# Designing a nanobody against a Cellulomonas YCII-related domain-containing protein

Target, the YCII-related domain-containing protein: MEHVMFVIDHDEAQAEPTGELLAQHVAWLESVEGVRVFGARLRLPSDATVVRRRGDEVLVTAGPFAETTEWIGGFDVLEVPTSDDAIVIAARHPGAADGCVEVRAAWPFEA

Starting nanobody (both chains numbered sequentially): QVQLQESGGGLVQPGGSLRLSCAASGTIDDDTLMGWYRQAPGKERELVASILGEDGTYYAESVEGRFTISRDNVKNTLYLQMNSLKPEDTAMYYCRDFYSHSWGQGTQVTVSS

Every structure and binding effect described here is computed rather than measured.

## CDR1 and CDR2

Were the binder to carry D31Q and S50W, how would it fare against the starting design?

Result: Likely far worse, with no reliable modelled pose. Binder Asp31 gives up its salt bridge to target Arg41, and tryptophan may crowd target Leu22 and Val26, which Ser50 only grazes. Either could be responsible. The starting sequence remains the working design.

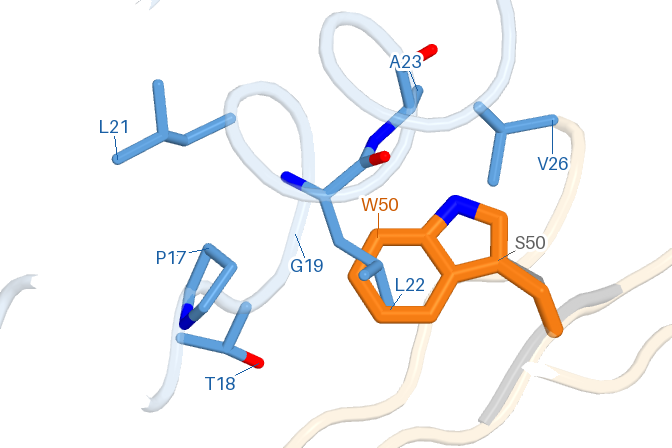
S50W overlaid on the earlier pose near target Leu22 and Val26, with the old side chain gray, the new one orange and target residues blue. Each close-up shows one of several predicted models, with close polar atoms joined by dashes; the text counts only contacts that most of the models share.

Would a variant with L33F, L52F and D55S lose grip on the target?

Result: No, its predicted grip stays about the same, and it is not kept. Binder Phe33 adds target His25 and Leu29 to its contacts, Phe52 keeps leucine's partners, and Ser55 gains a backbone hydrogen bond to target Glu16. Binder Phe98 loses contact with target Glu30, so gains and losses may cancel.

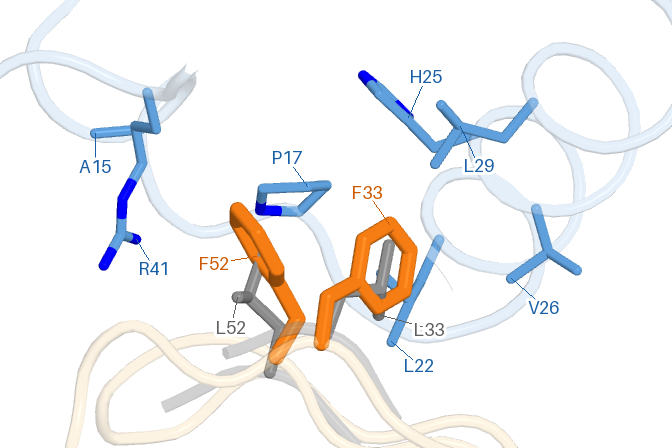
L52F and L33F beside target Pro17, Leu22, His25, Val26, Leu29 and Arg41.

What do L33V, I51T and Y58R do to the strength of the complex?

Result: They are predicted to weaken it greatly, leaving no dependable pose. Binder Leu33 and Tyr58 ordinarily cover a nonpolar patch including target Leu22, Ala23 and Val26, which Ile51 just reaches. Smaller, more polar or charged replacements plausibly suit it poorly, though their effects cannot be separated.

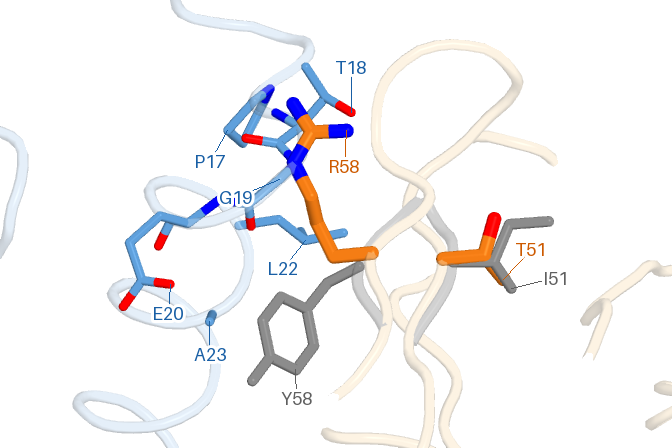
Y58R and I51T overlaid on the earlier pose near target Gly19, Leu22 and Ala23.

## CDR3 and CDR2 along the target helix

Does Y99N reduce how well the binder holds onto the target?

Result: Yes, the predicted hold is sharply reduced. Binder Tyr99 rests against target Leu29 and makes a backbone hydrogen bond to Arg36. The variant cannot be placed reliably, perhaps because this design needs a ring covering Leu29.

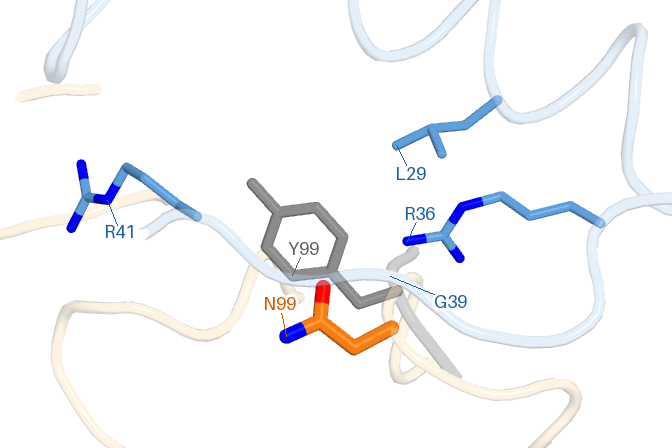
Y99N beside target Leu29, Arg36, Gly39 and Arg41.

Is binding stronger or weaker with I51A and Y58W?

Result: Stronger, by prediction, and this variant becomes the working design. Binder Ala51 grazes target Leu22 as isoleucine does. Trp58 still lies against target Gly19 and Ala23, but it and binder Leu33 lose contact with Leu22. A broad ring may suit those small residues, although the contacts do not explain the gain.

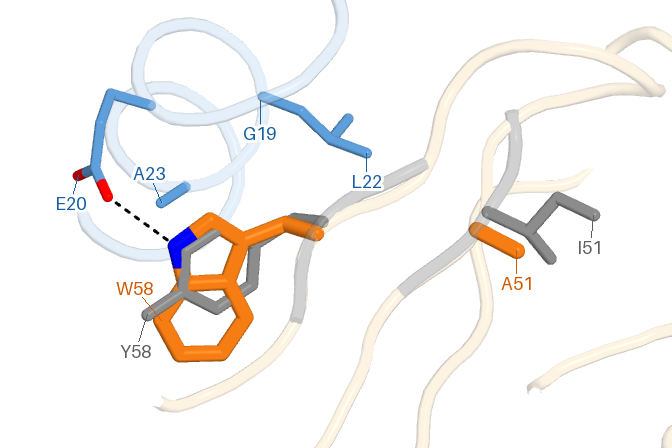
Y58W and I51A near target Gly19, Glu20, Leu22 and Ala23.

How does the F98L variant stack up against the working design?

Result: Roughly level in predicted binding, so Phe98 stays. Leucine keeps contact with target Val26 but not Glu30, which also loses its salt bridge to binder Arg96. New contacts may compensate: binder Tyr37, Leu47 and Trp58 settle against target Glu30, Val26 and Leu22, respectively.

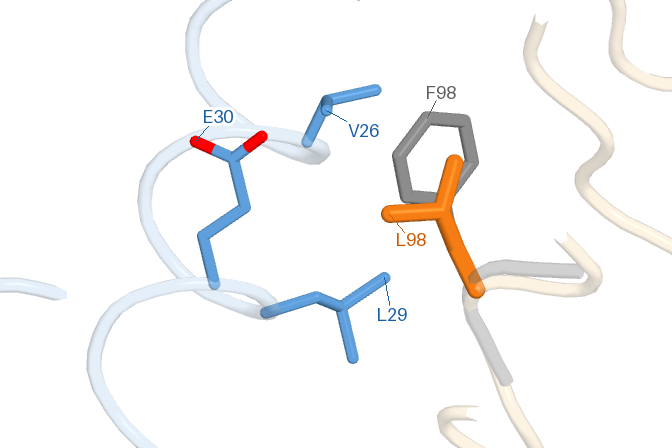
F98L beside target Val26, Leu29 and Glu30.

Were the binder to carry D55S alone, how would it fare?

Result: Likely on par with the working design, which stands. Aspartate and serine both merely brush target Glu16 and Thr18, so little seems to be at stake.

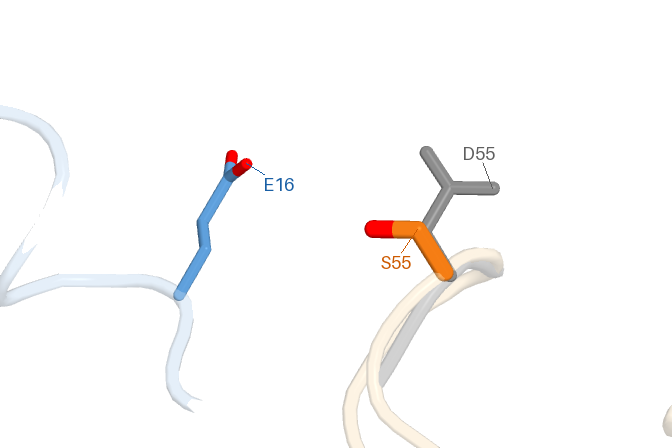
D55S near target Glu16.

If the H101G variant were made, would it lose grip?

Result: Yes, its computed grip loosens greatly, and no convincing pose emerges. Binder His101 leans on target Glu33 and hydrogen-bonds to Arg36. Glycine has no side chain to offer and may also make CDR3 too flexible.

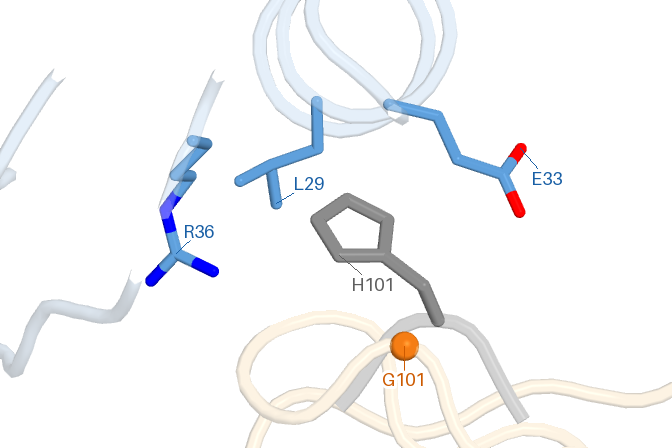
H101G beside target Leu29, Glu33 and Arg36.

What do T57H, Y99N and H101Y do to the strength of the complex?

Result: They strengthen it in the prediction, and all three join the working design. Binder His57 preserves threonine's backbone hydrogen bonds with target Thr18 and Gly19. Asn99 leaves target Leu29 but adds hydrogen bonds to Arg36 and the Gly39 backbone. Tyr101 lies against target Leu29, Glu33 and Arg36, hydrogen-bonding to the Leu29 backbone instead of Arg36. Elsewhere, binder Arg96 loses its salt bridge to target Glu30.

Y99N alone fares badly, so Tyr101 may be taking over the job of covering Leu29, freeing position 99 for polar contacts. No substitution can be credited individually.

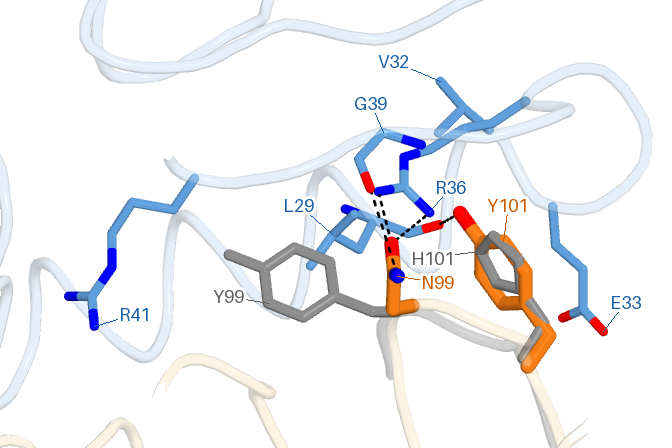
H101Y and Y99N among target Leu29, Glu33, Arg36 and Gly39.

Does D55G reduce the binder's hold?

Result: No, the predicted hold is essentially unaffected, and Asp55 stays. That aspartate now sits near target Glu16, another negative charge. Glycine removes the pairing and makes no lasting contact, suggesting that any repulsion costs little.

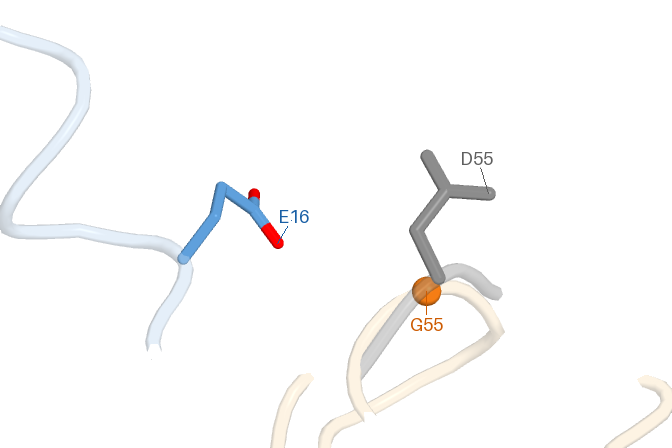
D55G near target Glu16.

## The nonpolar centre and its aromatic flanks

Which word fits binding with L33M, D55I and F98T: stronger or weaker?

Result: Much weaker, as modelled, without a trustworthy pose. Binder Leu33 covers target Leu22 and Val26, while Phe98 meets Val26 and Glu30. Since position 55 tolerates other substitutions, disturbed packing at 33 or 98 is the likelier cause, though isoleucine at 55 is untested alone.

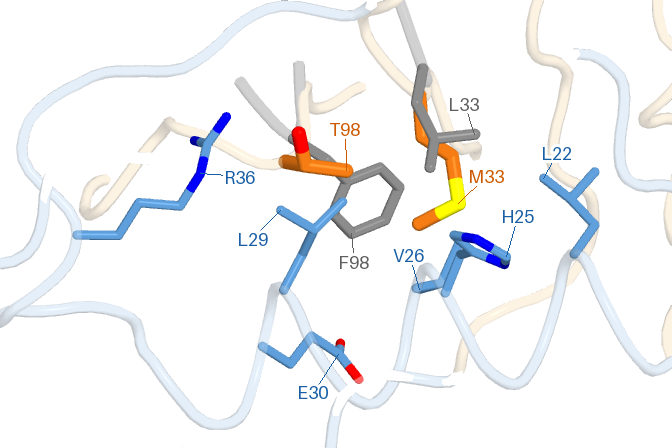
L33M and F98T overlaid on the earlier pose near target Leu22, Val26 and Glu30.

How does a variant with W58Y and Y101G stack up against the working design?

Result: Far behind in predicted binding, with no reliable placement. Binder Trp58 here spans target Gly19, Glu20, Leu22 and Ala23 and hydrogen-bonds to Glu20. Tyrosine keeps a ring there, whereas Gly101 removes the ring lying against target Leu29, Glu33 and Arg36, chemically the more drastic change.

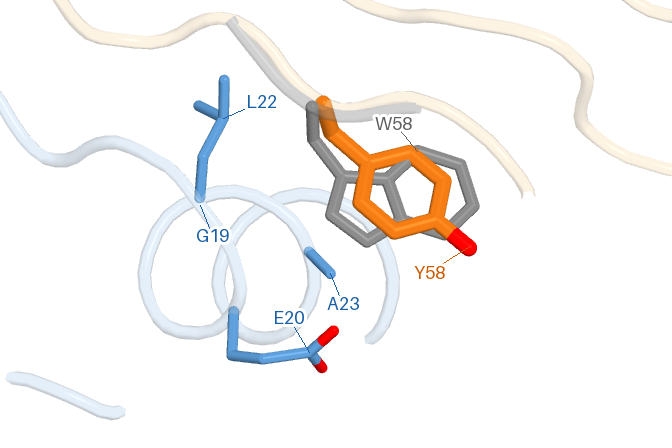
W58Y overlaid on the earlier pose near target Gly19, Glu20, Leu22 and Ala23.

Were the binder to carry only Y101G, how would it fare?

Result: Likely far worse, again without a credible pose. This substitution suffices for a loss like the previous one, leaving the effect of W58Y unknown. Together with H101G, it suggests that position 101 needs a substantial side chain against target Glu33 and Arg36.

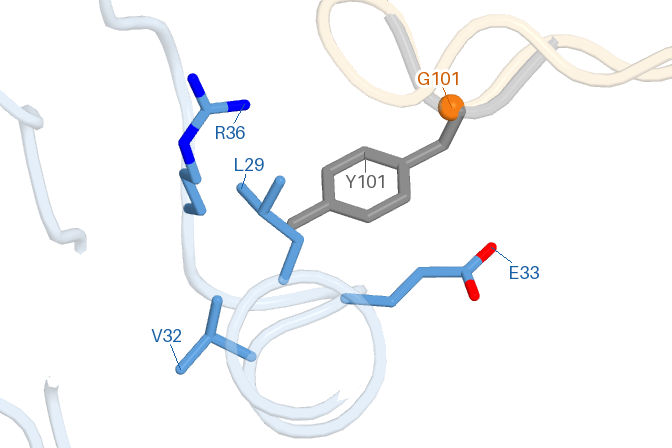
Y101G overlaid on the earlier pose near target Leu29, Val32, Glu33 and Arg36.

If F98L were made in the current working design, would the binder lose grip?

Result: No, its predicted grip tightens, and Leu98 is carried forward. Leucine again keeps target Val26 and cedes Glu30 to binder Tyr37. The same substitution is neutral in the earlier design, where it costs binder Arg96 its salt bridge to Glu30. That bridge is already gone here, which may explain the difference.

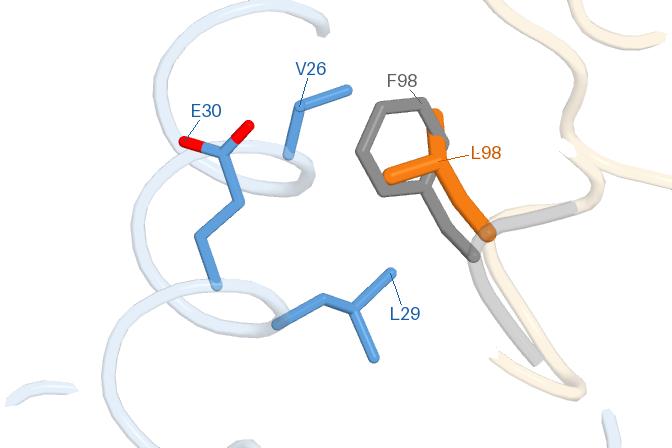
F98L beside target Val26, Leu29 and Glu30.

What do L33F, D55T and L98A do to the strength of the complex?

Result: They are expected to weaken it severely, and the pose becomes uncertain. Binder Leu33 and Leu98 both press on target Val26, while Asp55 makes a backbone hydrogen bond to Thr18. Phe33 appears in an earlier neutral variant, so alanine falling short of Val26 is a plausible but unisolated cause.

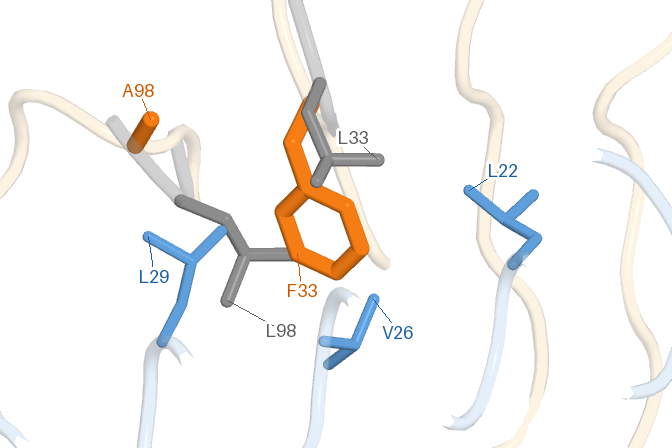
L33F and L98A overlaid on the earlier pose near target Leu22, Val26 and Leu29.

## Around target Arg41

Do L33A and G53Y reduce how well the binder holds on?

Result: Yes, the modelled hold is reduced. Binder Gly53 only skims target Glu16, whereas Tyr53 lies against Arg41 and hydrogen-bonds to it. However, binder Asp30 loses its backbone hydrogen bond to Arg41, and Ala33 no longer reaches target Val26. These losses apparently outweigh the gain.

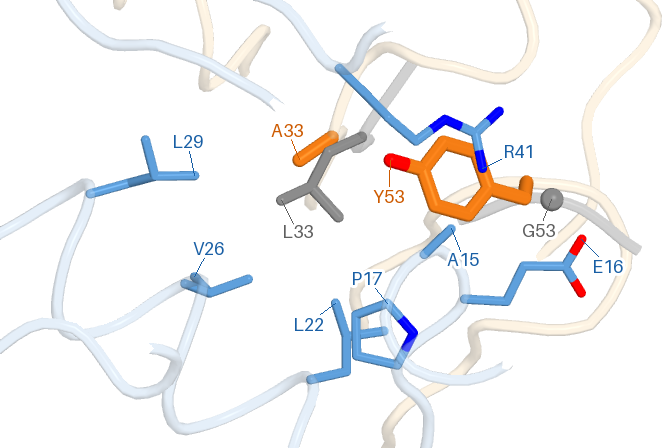
L33A and G53Y near target Glu16, Leu22, Val26 and Arg41.

Is binding stronger or weaker with D30A and D31Y?

Result: Neither; it is predicted to be about equal, and the working design stands. Binder position 30 loses its backbone hydrogen bond to target Arg41. Tyr31 supplies one instead and rests against that arginine, which Asp31 now hardly reaches. The exchange appears even.

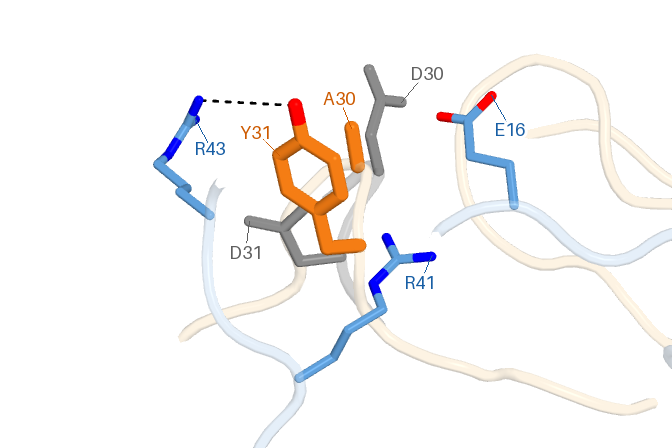
D31Y and D30A near target Glu16, Arg41 and Arg43.

## The whole interface

The best design overall carries I51A, T57H, Y58W, F98L, Y99N and H101Y. It is predicted to bind far better than the start, with moderate confidence in its modelled interface.

Final nanobody: QVQLQESGGGLVQPGGSLRLSCAASGTIDDDTLMGWYRQAPGKERELVASALGEDGHWYAESVEGRFTISRDNVKNTLYLQMNSLKPEDTAMYYCRDLNSYSWGQGTQVTVSS

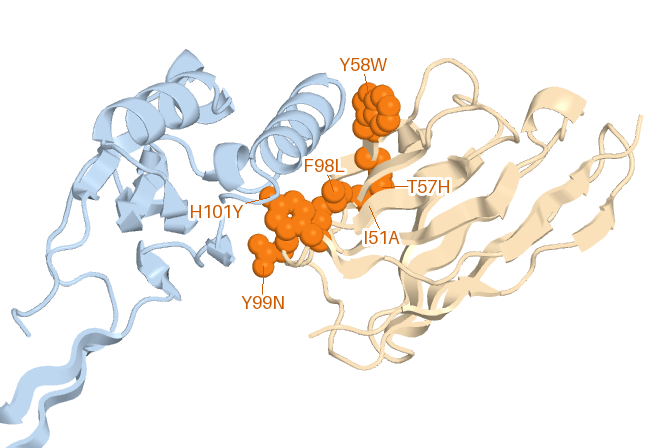
The final complex, with the target pale blue, the binder pale orange and side chains that differ from the start as orange spheres.

The predictions favor nonpolar coverage of the target helix and its neighboring loop: binder leucines 33, 47 and 98 against Val26, Leu52 against Pro17 and Leu22, and a broad aromatic at 58 over Gly19 and Ala23. In CDR3, they favor a hydrogen-bonding ring at 101 against target Leu29, Glu33 and Arg36. Asn99 is favored only in designs that also carry Tyr101 and His57.

Polar support comes from the backbone of binder position 57 at target Thr18 and Gly19, binder Tyr37 at target Glu30, and binder Arg96 at target Glu33. Binder position 55 tolerates serine or glycine, and positions 30 and 31 can trade the contact with target Arg41.

The predictions argue against glycine at 101, leaving target Leu29 uncovered, and combinations that cut position 33 or 98 below leucine's size. Because the same substitution can fare differently in different designs, each is best judged alongside its neighbors.